The target is the helix-turn-helix domain protein from Pirellulimonas nuda.

Target sequence: MTVQPFTAMATALEELIAELRGVAERSRASLLDADDFAIELRCSTREIRRMDQAGLVPRPLRLGSKVRWRRDEVENWLRAGAPARPEWETLTAQKYGRPGGRP

Starting nanobody, numbered sequentially along the chain: QVQLVESGGGLVQAGGSLRLSCAASGFTFNIQSMGWYRQAPGKEREFVAAIAWSIGSPYYADSVKGRFTISRDNAKNTVYLQMNSLKPEDTAVYYCAVLGEDDYDSSALEYYWGQGTQVTVSS

Predicted structure:
Amino acid sequence: MTVQPFTAMATALEELIAELRGVAERSRASLLDADDFAIELRCSTREIRRMDQAGLVPRPLRLGSKVRWRRDEVENWLRAGAPARPEWETLTAQKYGRPGGRP
Amino acid sequence: QVQLVESGGGLVQAGGSLRLSCAASGFTFNIQSMGWYRQAPGKEREFVAAIAWSIGSPYYADSVKGRFTISRDNAKNTVYLQMNSLKPEDTAVYYCAVLGEDDYDSSALEYYWGQGTQVTVSS
């Protein structure tokens, strides 16, 4: 009876989809765009873009054309005294480093 | 009860050398990096050097590049700072720092600090 295996798989998929939505919602709530980041720093969005270009904030995630920062990284970065990008990347290479992006 | 035991500070003539060491113990987190900060009287603490713990990549403040070398011994959880061509401007209390994950929230990073060791460079 093939219907029972298909129904069990559909139920498992629904549970997986719900869990992935929960993770995505936490990640979406945990990702800042430049407006969100500007609110955190109490500065303008233009200033966020200038600091990003100058390497004064953590390196963003590039999701296609979208630029995002991880909330936990921004919070840790602030607690560390807002170090410039090269220092920050050395301090946190293990946690935030990109695979294959190091020398 | 994280402990950072610093050694190697002291008085040295300008142009001289010192080697600082710092051994970390009593932690339960994965170390992200270890490094050195310094604070001169009347000044804010400033970054000196750090080393990424797993990959060993160093980073130096511009004021010490070419004169200071950071290294590590992962087996001993120990970081070293070789300080050459010392200048009176290097006079400060040098603090060992460990950056690691918080014991209760692995998304949070915490600094753990040593007590500091005095380095004095006389002219």
């Amino acid at each position: 009876m093939t219907v029972q295996p298909f129904t069990a798989m559909a139920t498992a998929l629904e549970e997986l989809i719900a869990e992935l939505r929960g993770v995505a919602e936490r990640s979406r709530a945990s990702l800042l765009d430049a407006d969100d980041f500007a609110i955190e720093l109490r500065c303008s969005t233009r200033e966020i873009r200038r600091m990003d270009q100058a390497g004064l904030v953590p390196r963003p995630l590039r999701l296609g054309s979208k630029v995002r920062w991880r909330r936990d990284e921004v919070e840790n970065w602030l607690r560390a005294g807002a170090p410039a990008r090269p220092e920050w990347e050395t301090l946190t290479a293990q946690k935030y480093g990109r695979p294959g992006g190091r020398p | 009860q994280v402990q950072l035991v610093e050694s190697g500070g002291g008085l040295v003539q300008a142009g001289g050398s010192l080697r600082l060491s710092c051994a970390a113990s009593g932690f339960t987190f994965n170390i992200q990096s270890m490094g050195w900060y310094r604070q001169a009287p009347g000044k804010e603490r400033e970054f000196v050097a750090a080393i990424a713990w797993s990959i060993g990549s160093p980073y130096y403040a511009d004021s010490v590049k070419g004169r200071f070398t950071i290294s590590r011994d992962n087996a001993k959880n120990t970081v070293y700072l070789q300080m050459n061509s010392l200048k009176p401007e290097d006079t400060a209390v040098y603090y060992c720092a460990v950056l690691g994950e918080d014991d209760y929230d692995s998304s949070a990073l915490e600094y753990y600090w040593g007590q500091g060791t005095q380095v004095t460079v006389s002219s």

All structures and binding effects described here are computed predictions, not measurements.

## Round 1: L99→F/S107→K

In the binder's CDR3, L99 rests against target L91, and the S107 backbone hydrogen-bonds to target N76. Built from the starting design, the L99→F/S107→K variant is predicted to be a far weaker binder and is dropped. It has no reliable pose, and neither mutation can be blamed individually.

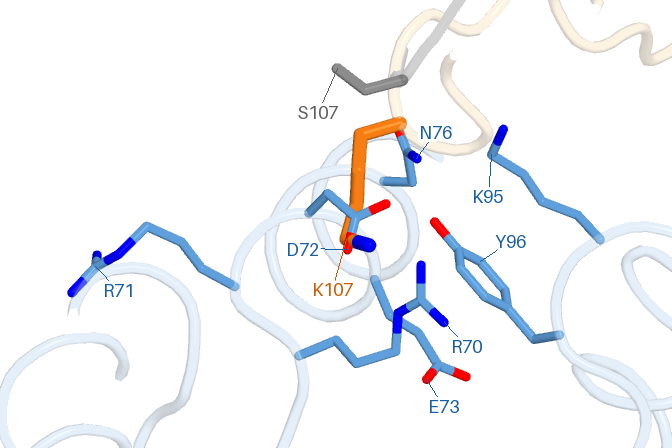
S107→K overlaid on the earlier pose near target D72 and N76, with the old side chain gray, the new one orange and target residues blue. Here and below, any dashes link polar atoms that lie close in one sampled model; the discussion ignores those that don't recur across predictions.

## Round 2: Q32→Y/Y111→F

CDR1 residue Q32 contacts target Q94 and hydrogen-bonds to the target's K95 backbone, while Y111 in CDR3 lies against target A80. After Q32→Y/Y111→F, the modelled interface is much less stable, so the starting design stays. No dependable geometry emerges to show which mutation is responsible.

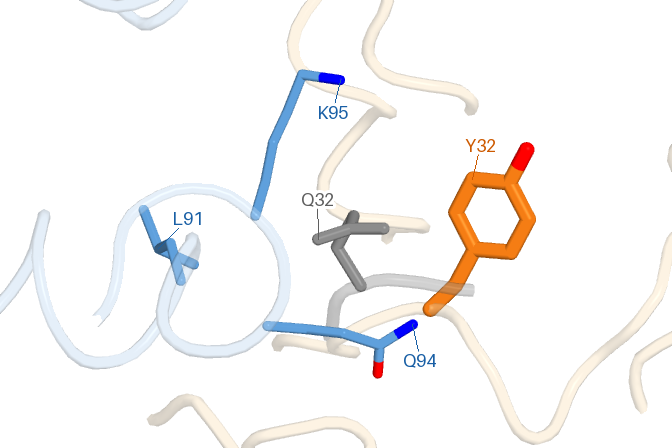
Q32→Y overlaid on the earlier pose beside target L91, Q94 and K95.

## Round 3: Y111→R

Arginine replaces the binder tyrosine lying against target A80. Y111→R produces tighter predicted binding and gives a new running best. R111 only grazes target A80 and L91, but framework Y37 gains a hydrogen bond to target E87. A flexible side chain may let the binder settle more favorably than the rigid ring does.

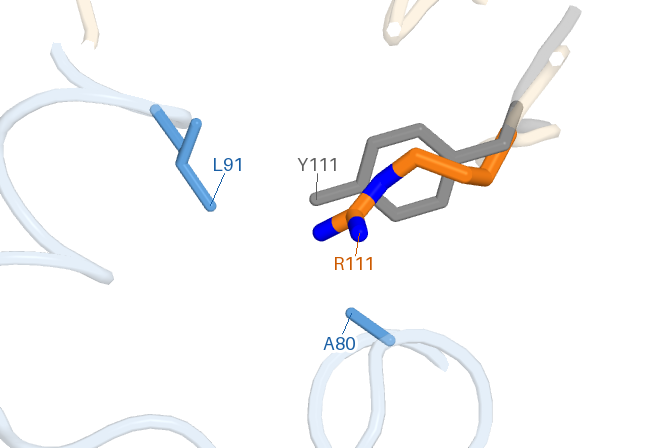
Y111→R with target A80 and L91.

## Round 4: A108→V

A108 in CDR3 lightly touches target N76 and R79. For the A108→V variant, predicted binding improves, and the mutation is carried forward. Valine meets the same residues just as lightly, so the contacts do not explain the gain; its branched side chain may restrict the loop's motion.

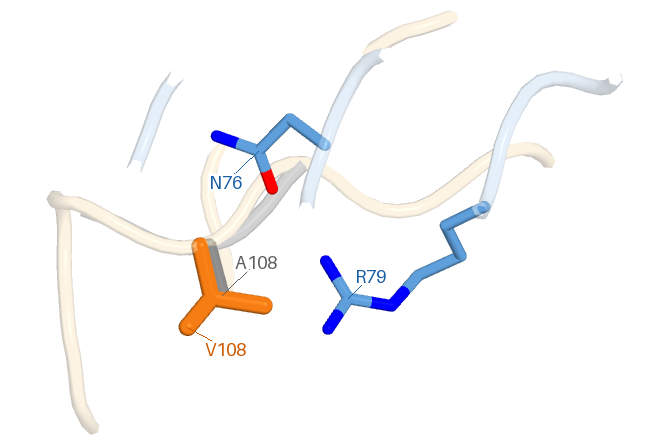
A108→V with target N76 and R79.

## Round 5: I31→H

I31 in CDR1 makes marginal contact with target Q94. In short, the prediction for I31→H is far worse, and isoleucine stays. The variant cannot be placed with confidence. So slight a contact hardly explains the loss, and I31 may instead help shape its loop.

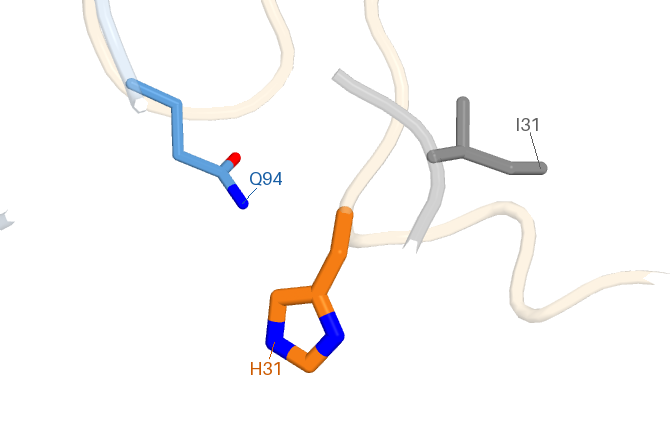
I31→H overlaid on the earlier pose beside target Q94.

## Round 6: Y59→K/L109→Y

Y59 in CDR2 covers target P86, E87 and T90. L109 in CDR3 fits against target N76 and K95, its backbone hydrogen-bonding to N76. Upon Y59→K/L109→Y, the complex is predicted to form far less readily, and the pair is discarded. The pose is uncertain, but losing a broad ring at 59 or crowding the site at 109 could each be costly.

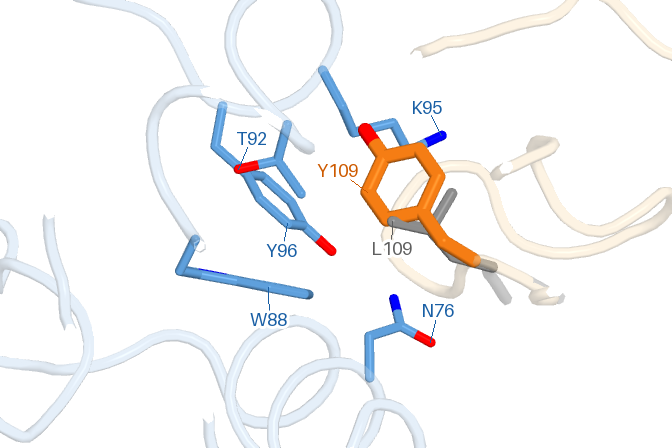
L109→Y overlaid on the earlier pose near target N76, W88 and K95.

## Round 7: Q32→Y

Binder Q32, which lies against target Q94, now changes alone. Built from the running best, the Q32→Y variant is predicted to be much the weaker binder and is rejected. Again no reliable pose results, perhaps because the ring is too bulky for glutamine's place. This mutation could account for round 2, leaving the effect of Y111→F unknown.

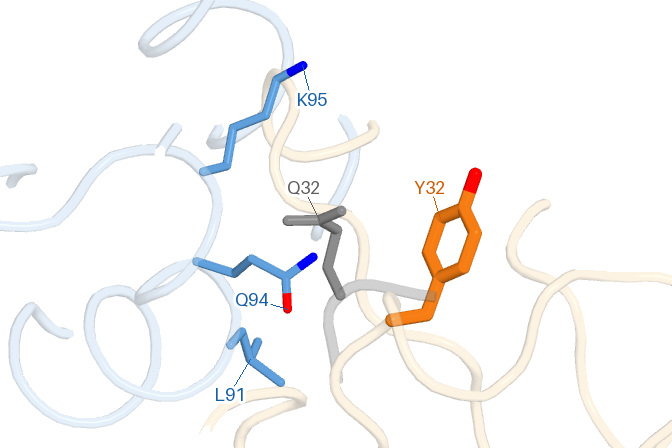
Q32→Y overlaid on the earlier pose beside target L91, Q94 and K95.

## Round 8: I31→T/S106→Y

Binder I31 brushes target Q94, and the backbone of S106 in CDR3 hydrogen-bonds to target K95. After I31→T/S106→Y, the computed interface is far less stable, and neither mutation is kept. Without a trustworthy pose, the cause is open: threonine may supply too little hydrophobic bulk, or tyrosine may displace the bonded backbone.

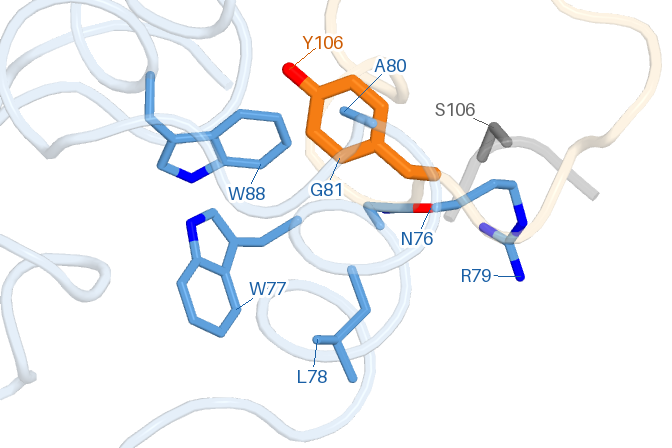
S106→Y overlaid on the earlier pose near target N76, R79 and W88.

## Round 9: R111→L

Binder R111 sits at the edge of target A80 and L91. R111→L produces weaker predicted binding, so arginine remains. Leucine keeps only a faint contact with A80, although binder V108 now presses against target R79. Arginine's reach or polar tip probably matters more here than hydrophobicity.

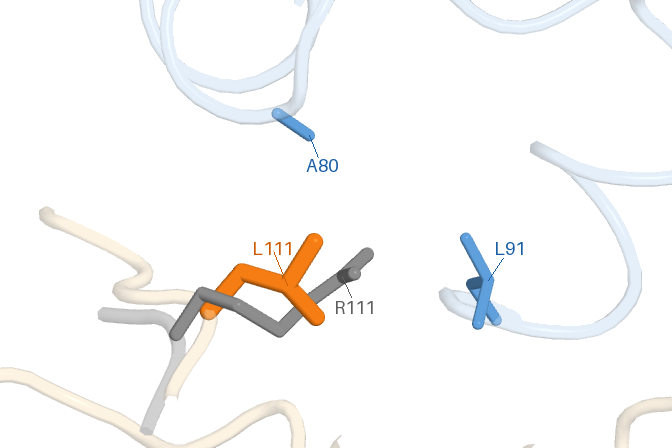
R111→L with target A80 and L91.

## Round 10: S107→I

Binder S107 holds target N76 through a backbone hydrogen bond. For the S107→I variant, predicted binding is essentially unchanged, and the running best stands. Isoleucine keeps that bond and contacts target D72, while binder V108 closes on target R79. The swap is plausibly tolerated because the bond needs no serine side chain, but the added packing brings no evident benefit.

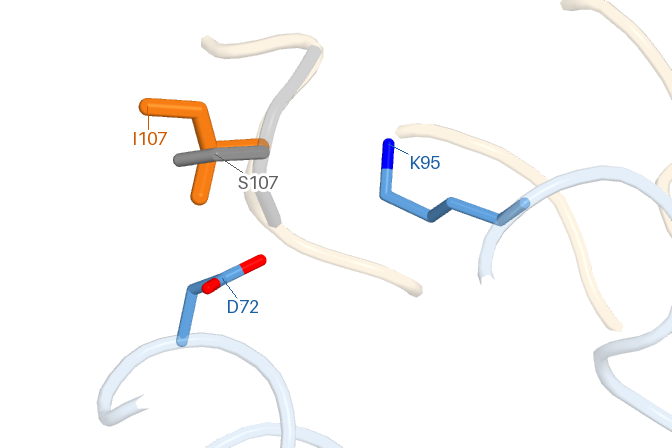
S107→I with target D72 and K95.

## Round 11: R111→G

This mutation removes the binder side chain that skims target A80 and L91. The computed verdict on R111→G is far worse, and it is dropped. No convincing pose is found. Since leucine costs less, side-chain bulk may support this part of CDR3, which glycine could leave too flexible.

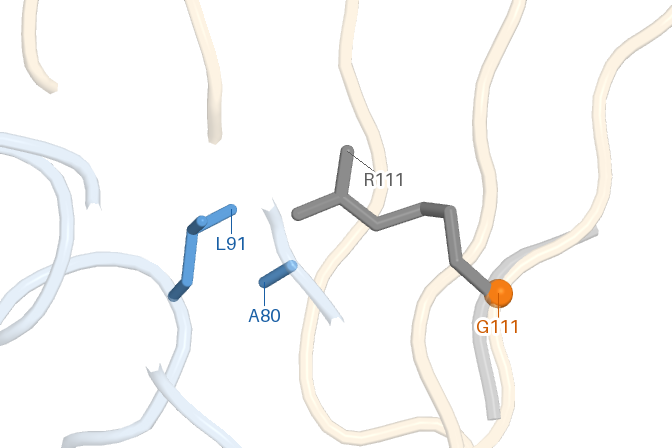
R111→G overlaid on the earlier pose beside target A80 and L91.

## Round 12: P58→Y/G100→A

Neither P58 in CDR2 nor G100 in CDR3 contacts the target consistently. Upon P58→Y/G100→A, the complex is predicted to form more readily, and this variant becomes the running best. Y58 just reaches target T90 and A100 still has no steady partner, but binder I55 now rests on target A93 and Q94. Replacing proline or glycine alters backbone freedom, so loop reshaping is a plausible cause, though neither mutation can be credited alone.

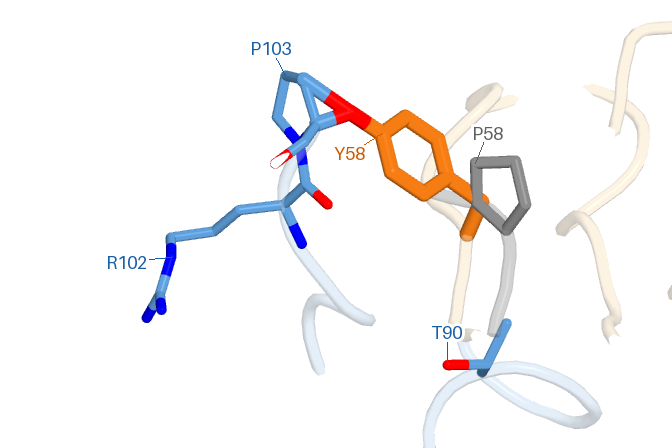
P58→Y with target T90, R102 and P103.

## Round 13: S107→E/R111→W

The binder's S107 backbone bonds to target N76, and its R111 now hydrogen-bonds to the backbone of target A80. After S107→E/R111→W, the modelled interface is less stable, and the pair is set aside. E107 keeps the N76 bond and meets target D72. W111 lies against target A80 and L91 without the hydrogen bond, and binder Y37 loses its packing against target E87. These losses, or repulsion between acidic E107 and D72, may outweigh the added contact.

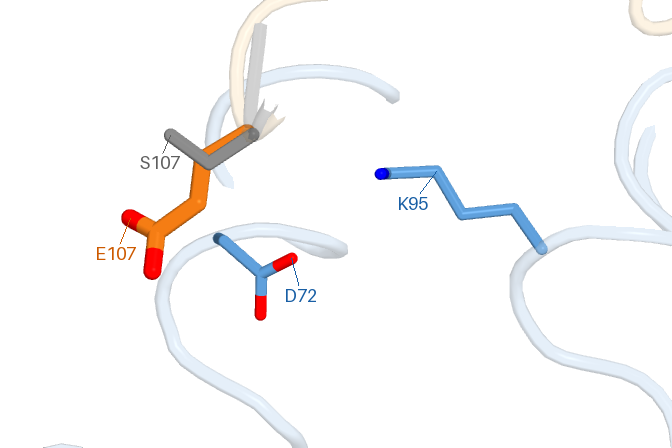
S107→E with target D72 and K95.

## Round 14: S54→R

S54 in CDR2 sits against target Q94, hydrogen-bonding to it through both backbone and side chain. S54→R leaves predicted binding about the same and is not adopted. Arginine retains the packing and backbone bond, and a new bond from the binder's I55 backbone to Q94 may offset the lost hydroxyl.

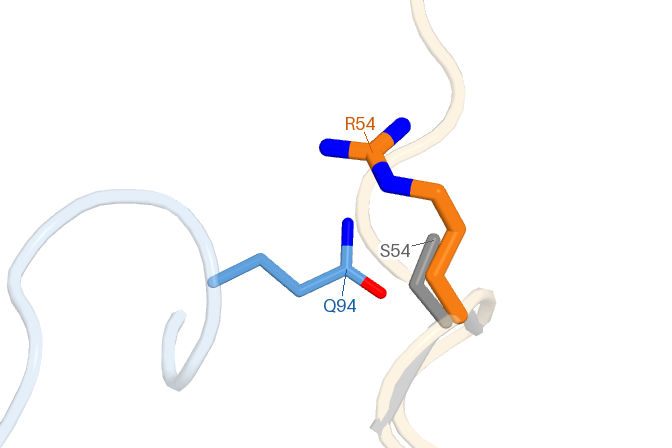
S54→R with target Q94.

## Round 15: I31→L/S54→I

Both binder residues engage target Q94, I31 now by a backbone hydrogen bond and S54 as just described. The prediction for I31→L/S54→I is roughly neutral, so the running best is retained. L31 merely grazes Q94, while I54 keeps its packing and backbone bond, and the I55 backbone again gains a bond. The main chain seems to matter most at 54, and leucine may preserve a hydrophobic role at 31.

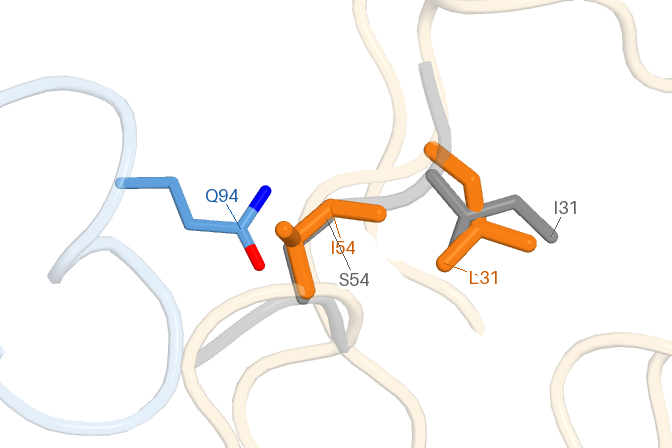
S54→I and I31→L with target Q94.

## Round 16: E110→Y

E110 in CDR3 has only glancing contact with target R79. Upon E110→Y, the complex is expected to form about as readily, and glutamate stays. Tyrosine lies against R79, and the binder's L109 backbone gains a hydrogen bond to it. However, target Q94 loses its bond to the binder's W53 backbone and its packing with binder S54 and I55, so the gains and losses appear to cancel.

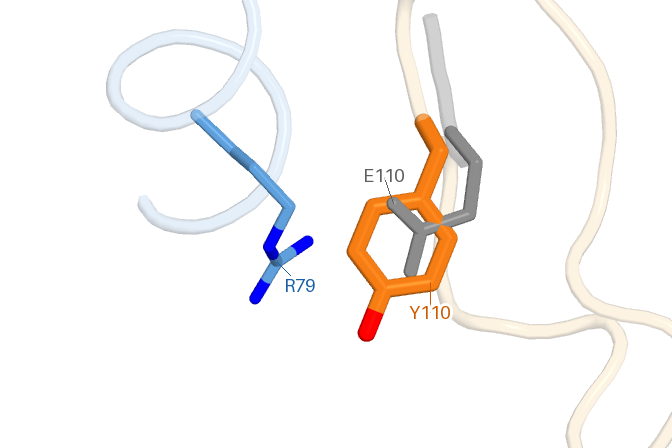
E110→Y with target R79.

## The resulting design

The best design carries P58→Y/G100→A/A108→V/Y111→R. It is predicted to bind far better than the start, with moderate confidence in the modelled interface.

Final sequence: QVQLVESGGGLVQAGGSLRLSCAASGFTFNIQSMGWYRQAPGKEREFVAAIAWSIGSYYYADSVKGRFTISRDNAKNTVYLQMNSLKPEDTAVYYCAVLAEDDYDSSVLERYWGQGTQVTVSS

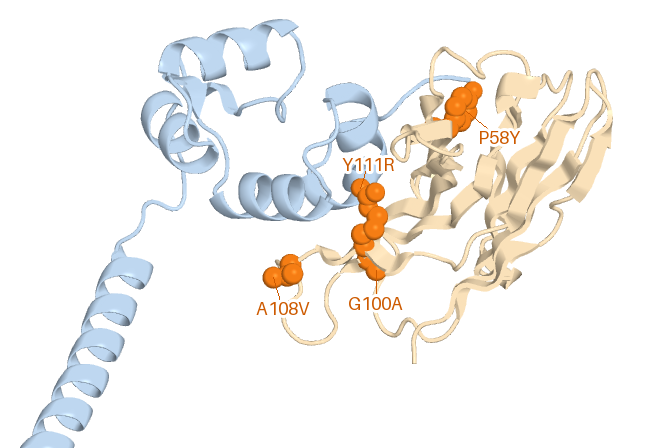
The whole final complex, with the target pale blue, the binder pale orange and side chains that differ from the start as orange spheres.

The predictions favor a binder that grips the target's helical surface with many backbone hydrogen bonds. Target Q94 is held by the backbones of binder I31, W53 and S54, and target N76 by those of S107 and L109. Target K95 bonds with binder Q32 and S106 and forms a salt bridge with acidic E101. The binder's aromatic Y37, F47 and Y59 surround target E87, while its small polar S33 and aliphatic L99 meet target L91.

The predicted gains arise at the margins of these contacts: long, polar arginine at binder position 111, branched valine at 108, and tyrosine at 58 together with alanine at 100. Position 31 appears to prefer an aliphatic side chain, whereas 54 accepts arginine or isoleucine, 107 isoleucine and 110 tyrosine, all without benefit. The predictions disfavor histidine at 31, tyrosine at 32, and leucine or glycine at 111. Lysine at 59 and aromatic rings at 99, 106 and 109 also warrant caution, although each is tested only alongside another mutation.